# Mutational analysis of a nanobody designed against Branchiostoma D-dopachrome decarboxylase

Target sequence, from D-dopachrome decarboxylase: MPLAHIKTNLSPDQFSDDFMKETSQMIAELLEKEEWRVTVHVDAGQRMLRAGSFEPYIQFEIAAIKSFDDEADKEKYSKAFFDYLSEKLPVKYDRIVVIFHRLASEDVGIKGTLNSILVKK

Starting nanobody sequence: EVQLVESGGGQVETGGSLRLSCQASGSVDSIRLMAWFRQRPGKEREFVATIAMSNGRTTYGSSVKGRFTISRDNAKSTVYLQMNSLKPEDTAVYYCYAQGKWSVSWGQGTQVTVSS

The site comprised two stretches of the target, Asp13 to Glu22 and Asp83 to Asp94, the latter running from a helix into a loop. In the starting design, the binder's CDR1 met the end of that helix, CDR3 followed the loop, and CDR2 reached both stretches. Framework residue Phe37 rested on target Pro90, while Phe47 and Ser62 met the target around Asp13.

All structures and binding outcomes were computational estimates, and none was measured. Residues were numbered sequentially along each chain, without an antibody scheme. Each step mutated the best design so far, termed the incumbent, and was compared with it.

Step 1. For the S54R/Y97E/Q99L variant, predicted binding strength shrank sharply. Binder Gln99 had hydrogen-bonded to the backbone of target Ser86, Leu89 and Val91, which a leucine side chain cannot do. Tyr97 had rested on target Pro90, and Ser54 had hydrogen-bonded to target Glu87. The variant could not be placed reliably, and no single mutation could be blamed.

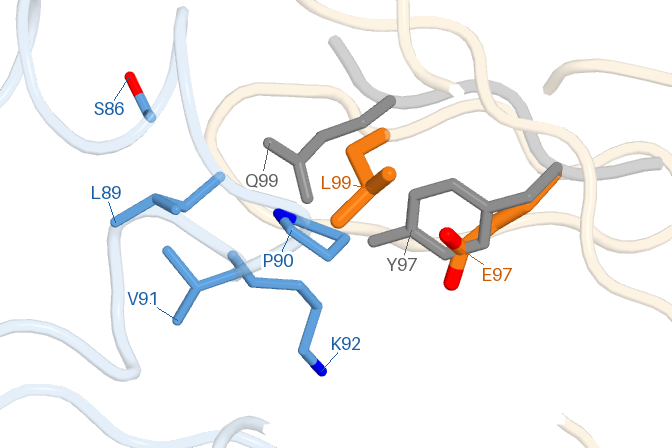
Q99L and Y97E beside target Ser86 and Leu89 to Lys92, with old side chains gray, new ones orange and target residues blue. Here and below, any dashes link polar atoms that lie close in one sampled model; the text goes by what most predictions agree on, which may be fewer bonds.

Step 2. The computed change in binding for L33P/S54F was a large decrease. Binder Leu33 had lain against target Lys88 and Leu89. Proline may have distorted CDR1, and phenylalanine could not reproduce the hydrogen bond from Ser54 to target Glu87, but no dependable structure emerged to test either idea.

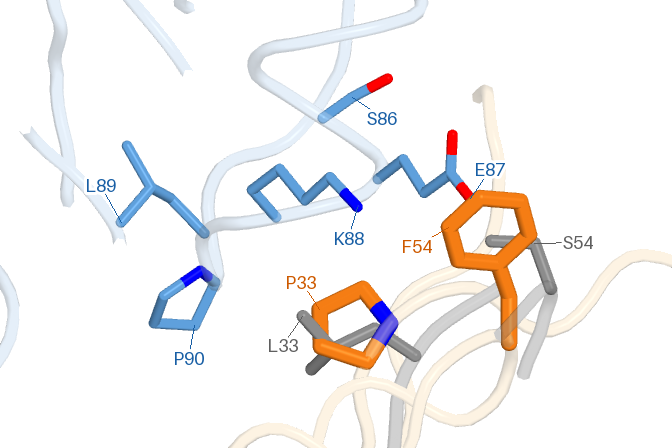
L33P and S54F beside target Ser86 to Pro90.

Step 3. The N55R/W102F variant was expected to bind far less tightly than the incumbent, and its position was uncertain. Binder Asn55 had grazed target Glu22 and Lys88, and Trp102 had leaned on target Tyr93. Arginine may have been repelled by the lysine, while phenylalanine offered a smaller aromatic face.

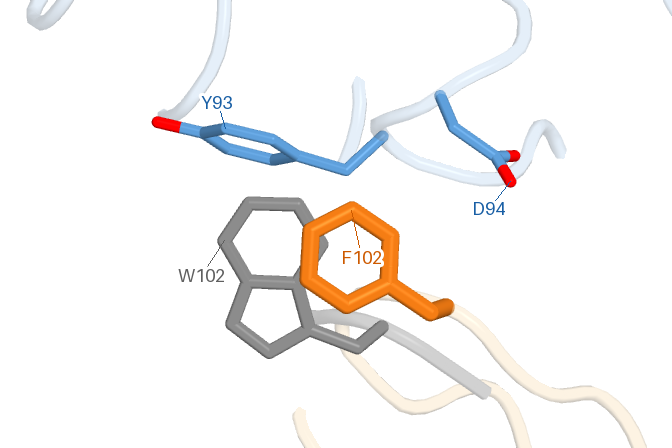
W102F beside target Tyr93 and Asp94.

Step 4. Following R57G/Y97A, modelled binding was greatly reduced. The mutations removed both the salt bridge from binder Arg57 to target Glu22 and the ring that had covered target Pro90. No reliable complex resulted, and the starting design remained the incumbent.

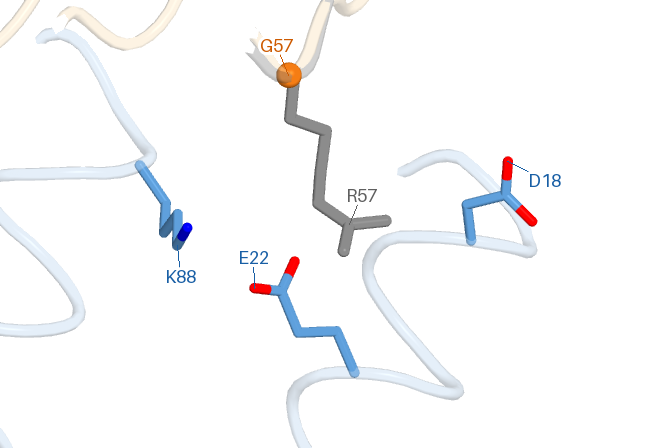
R57G, overlaid on the earlier design's pose, near target Asp18, Glu22 and Lys88.

Step 5. Per the model, binding after R57M/K101A/V104S moved sharply upward, and this variant became the incumbent. Binder Arg57 had paired with target Glu22 but also sat near the positive Lys88. Methionine lay against target Asp18 and Glu22, plausibly relieving that repulsion. Ala101 kept the backbone hydrogen bond and packing with target Tyr93, whereas Ser104 only brushed target Lys92, against which valine had rested. Binder Asn55 gained hydrogen bonds to target Glu22 and Lys88, and Gln99 gained contact with Lys92. The individual contributions were not separated.

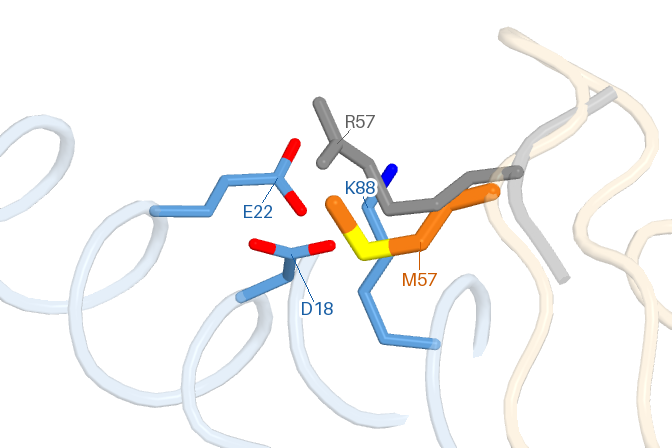
R57M beside target Asp18, Glu22 and Lys88.

Step 6. For the L33D/S54G variant, predicted binding strength fell steeply, with no trustworthy placement. Binder Leu33 had covered target Glu87 to Pro90, whereas Ser54 had by now been marginal. Aspartate probably sacrificed nonpolar packing and brought a negative charge near Glu87, although glycine may also have loosened CDR2.

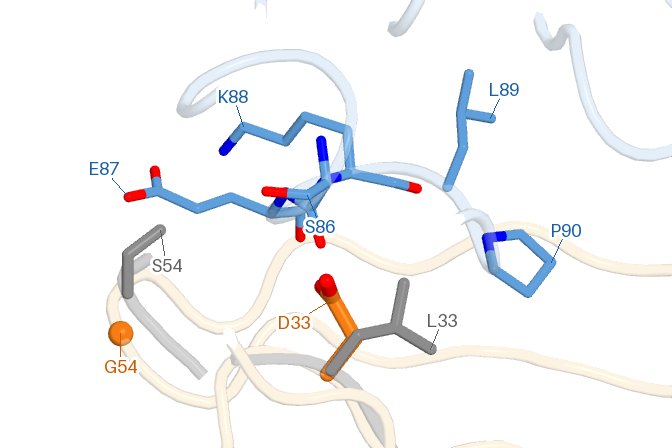
L33D and S54G, overlaid on the earlier design's pose, near target Ser86 to Pro90.

Step 7. The computed effect of A101K/S104P was a large decrease in binding. Binder Lys101 retained the contacts with target Tyr93, and Pro104 met target Lys92 more fully than serine had. However, Gln99 lost its hydrogen bonds to the backbone of target Ser86 and Leu89, and Met57 exchanged target Glu22 for Phe19 and Lys88. The mutations appeared to have shifted how CDR3 was seated.

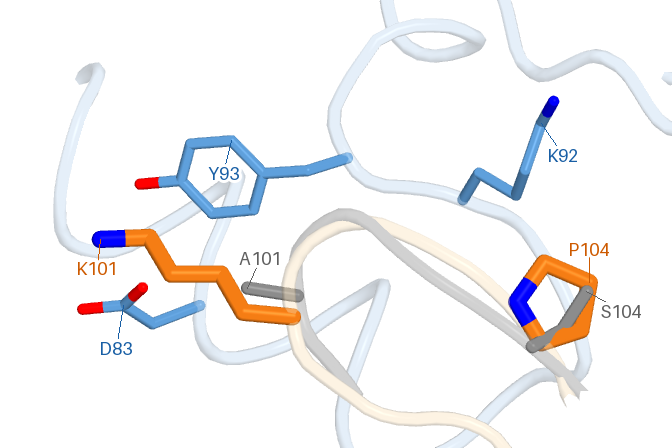
A101K and S104P with target Asp83, Lys92 and Tyr93.

Step 8. The A52P/Y97P/Q99K variant was expected to bind much more weakly than the incumbent. Binder Ala52 had only skimmed target Glu87 and Lys88, but Tyr97 and Gln99 had held the loop around target Pro90. Unlike glutamine, lysine has no side-chain hydrogen-bond acceptor, and the prolines may have strained the fold. The new contacts could not be established.

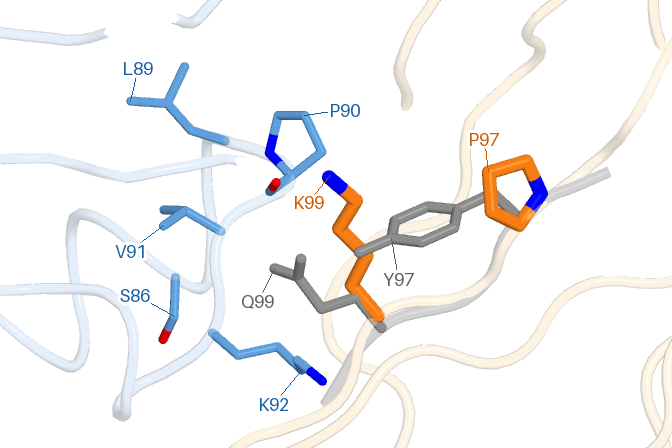
Q99K and Y97P, overlaid on the earlier design's pose, near target Ser86 and Leu89 to Lys92.

Step 9. Following D29S/A101K, predicted binding was strongly reduced. Neither residue at binder position 29 made steady contact, and Lys101 met target Tyr93 as alanine had, so the contacts did not explain the loss. Together with step 7, the result suggested that lysine was unfavorable at 101, although it was never introduced alone.

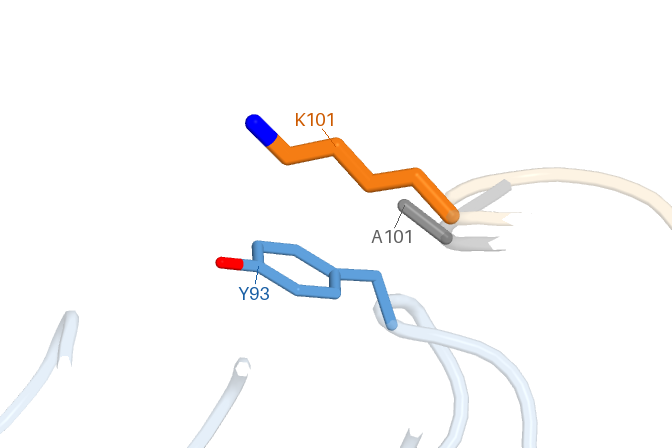
A101K beside target Tyr93.

Step 10. Per the model, binding after L33M/W102F moved downward. Binder Met33 kept target Glu87 and Pro90 but lost Lys88 and Leu89, while Phe102 kept target Tyr93 but lost Asp94. Binder Arg32 and Met57 also lost packing against Glu87 and Asp18, respectively. Even these conservative mutations thus seemed to thin the interface.

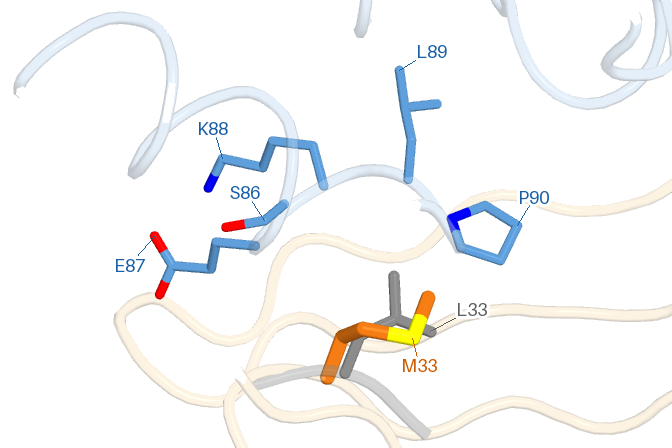
L33M beside target Ser86 to Pro90.

Step 11. For the R32N/T50Q variant, computed binding strength dropped sharply, leaving no credible pose. Binder Arg32 had formed a salt bridge with target Asp83, hydrogen-bonded to Ser86 and lain along Glu87. The shorter, neutral asparagine was unlikely to replace these interactions. Thr50 had only grazed target Gln14, but the larger glutamine may have caused crowding.

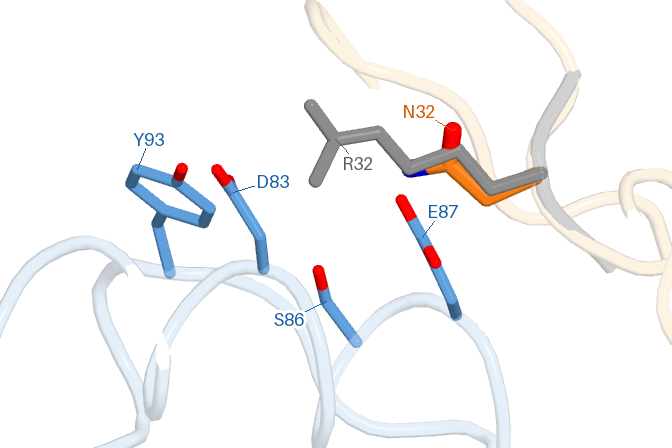
R32N, overlaid on the earlier design's pose, near target Asp83, Ser86, Glu87 and Tyr93.

Step 12. The predicted change for L33F/S103T was a large decrease in binding, and the complex was poorly defined. Binder Ser103 had scarcely reached target Lys92, whereas Leu33 had fitted against target Glu87 to Pro90. Proline, aspartate, methionine and phenylalanine at 33 had all accompanied losses, suggesting that leucine's shape mattered, although each came with another mutation.

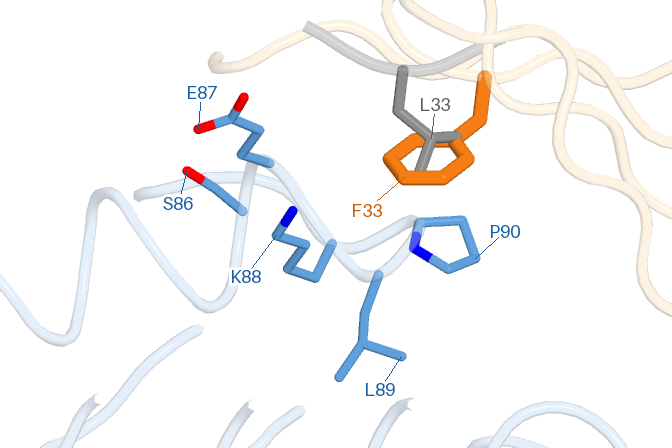
L33F beside target Ser86 to Pro90.

Step 13. The N55D/Y97Q/S104Y variant was expected to bind far less tightly than the incumbent. Binder Asp55 replaced asparagine's hydrogen bonds with a salt bridge to target Lys88, but sat near the like-charged Glu22. Tyr104 leaned on target Lys92 and hydrogen-bonded to target Glu55. Meanwhile, Gln97 hardly reached target Pro90, binder Phe37 lost it, and Gln99 lost Lys92. Uncovering Pro90 may have outweighed the new contacts.

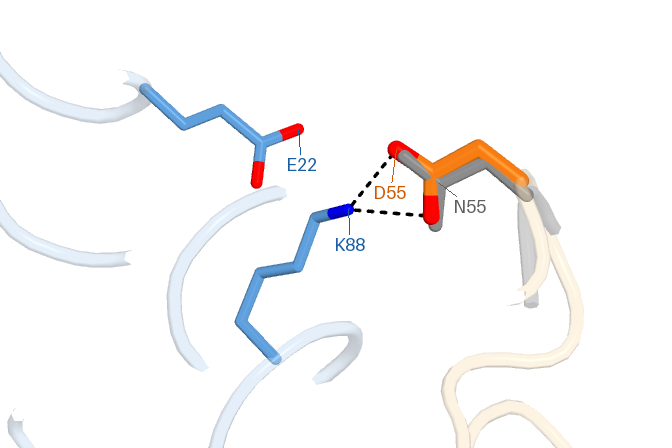
N55D beside target Glu22 and Lys88.

Step 14. Following M34Y/S103D, modelled binding was enhanced, and both mutations were carried forward. Binder position 34 made no steady target contact before or after, and Asp103, like serine, only brushed target Lys92. Met57 gained contact with target Phe19. Attraction to Lys92 or better support for CDR1 was possible, but the contacts gave no clear explanation.

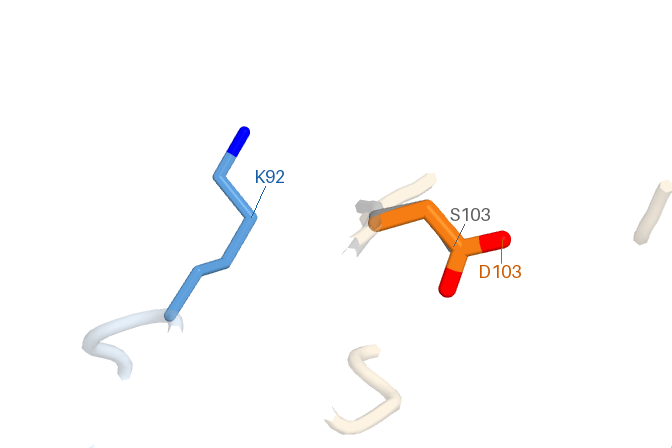
S103D beside target Lys92.

Step 15. Per the model, binding after N55D/G100T moved upward, giving a new incumbent. Binder Asp55 again traded hydrogen bonds for a salt bridge with target Lys88, despite the nearby Glu22. Thr100 lacked glycine's faint contact with target Lys92, but Ser104 now rested against that lysine. Charge pairing or a stiffer CDR3 could have helped, and the loss in step 13 was probably not due to N55D alone.

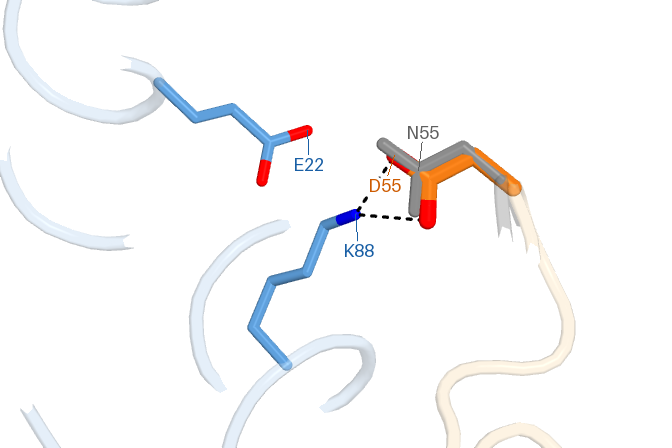
N55D with target Glu22 and Lys88.

Step 16. For the D55N/Q99I/A101V variant, predicted binding strength shrank greatly, and no reliable pose was found. Asn55 gave up the charge pairing with target Lys88, and Val101 added bulk beside target Tyr93. Ile99 could not make glutamine's hydrogen bonds to the target backbone. Every replacement of Gln99 had accompanied a large loss, making it a likely contributor, though never an isolated one.

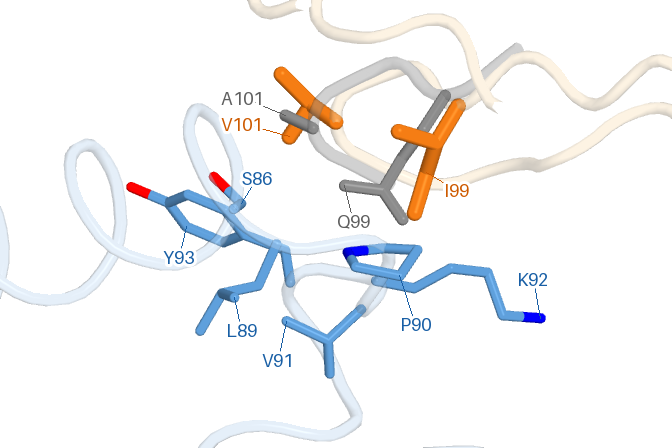
Q99I and A101V beside target Ser86 and Leu89 to Tyr93.

The best design overall came from step 15 and carried M34Y/N55D/R57M/G100T/K101A/S103D/V104S. It was predicted to bind far better than the starting design, through a confidently modelled interface.

Final sequence: EVQLVESGGGQVETGGSLRLSCQASGSVDSIRLYAWFRQRPGKEREFVATIAMSDGMTTYGSSVKGRFTISRDNAKSTVYLQMNSLKPEDTAVYYCYAQTAWDSSWGQGTQVTVSS

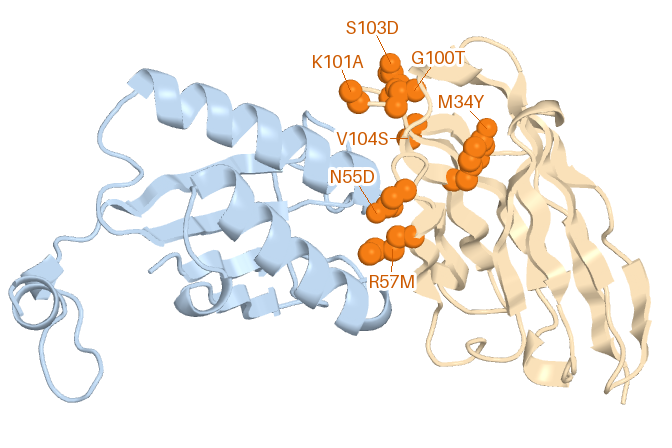
The final complex, with the target pale blue, the binder pale orange and side chains that differ from the start as orange spheres.

Taken together, the predictions favored a binder that held the target's helix end and adjoining loop. The preferred side chains were arginine at 32 to pair with target Asp83, leucine at 33 against Lys88 to Pro90, and glutamine at 99 to bond with the target backbone. Aromatic rings at binder positions 37 and 97 covered Pro90, and tryptophan at 102 spanned Tyr93 and Asp94. Alanine sufficed at 101, where the hydrogen bond came from the backbone.

Near target Lys88 and Lys92, the predictions leaned toward neutral or acidic binder residues: aspartate at 55 and 103, methionine at 57 and a small serine at 104. They disfavored variants that put positive charge at 55 or 101, introduced proline in or beside the binding loops, or replaced Arg32, Leu33, Tyr97, Gln99 or Trp102. Because every step combined mutations, these preferences for single positions remained inferences.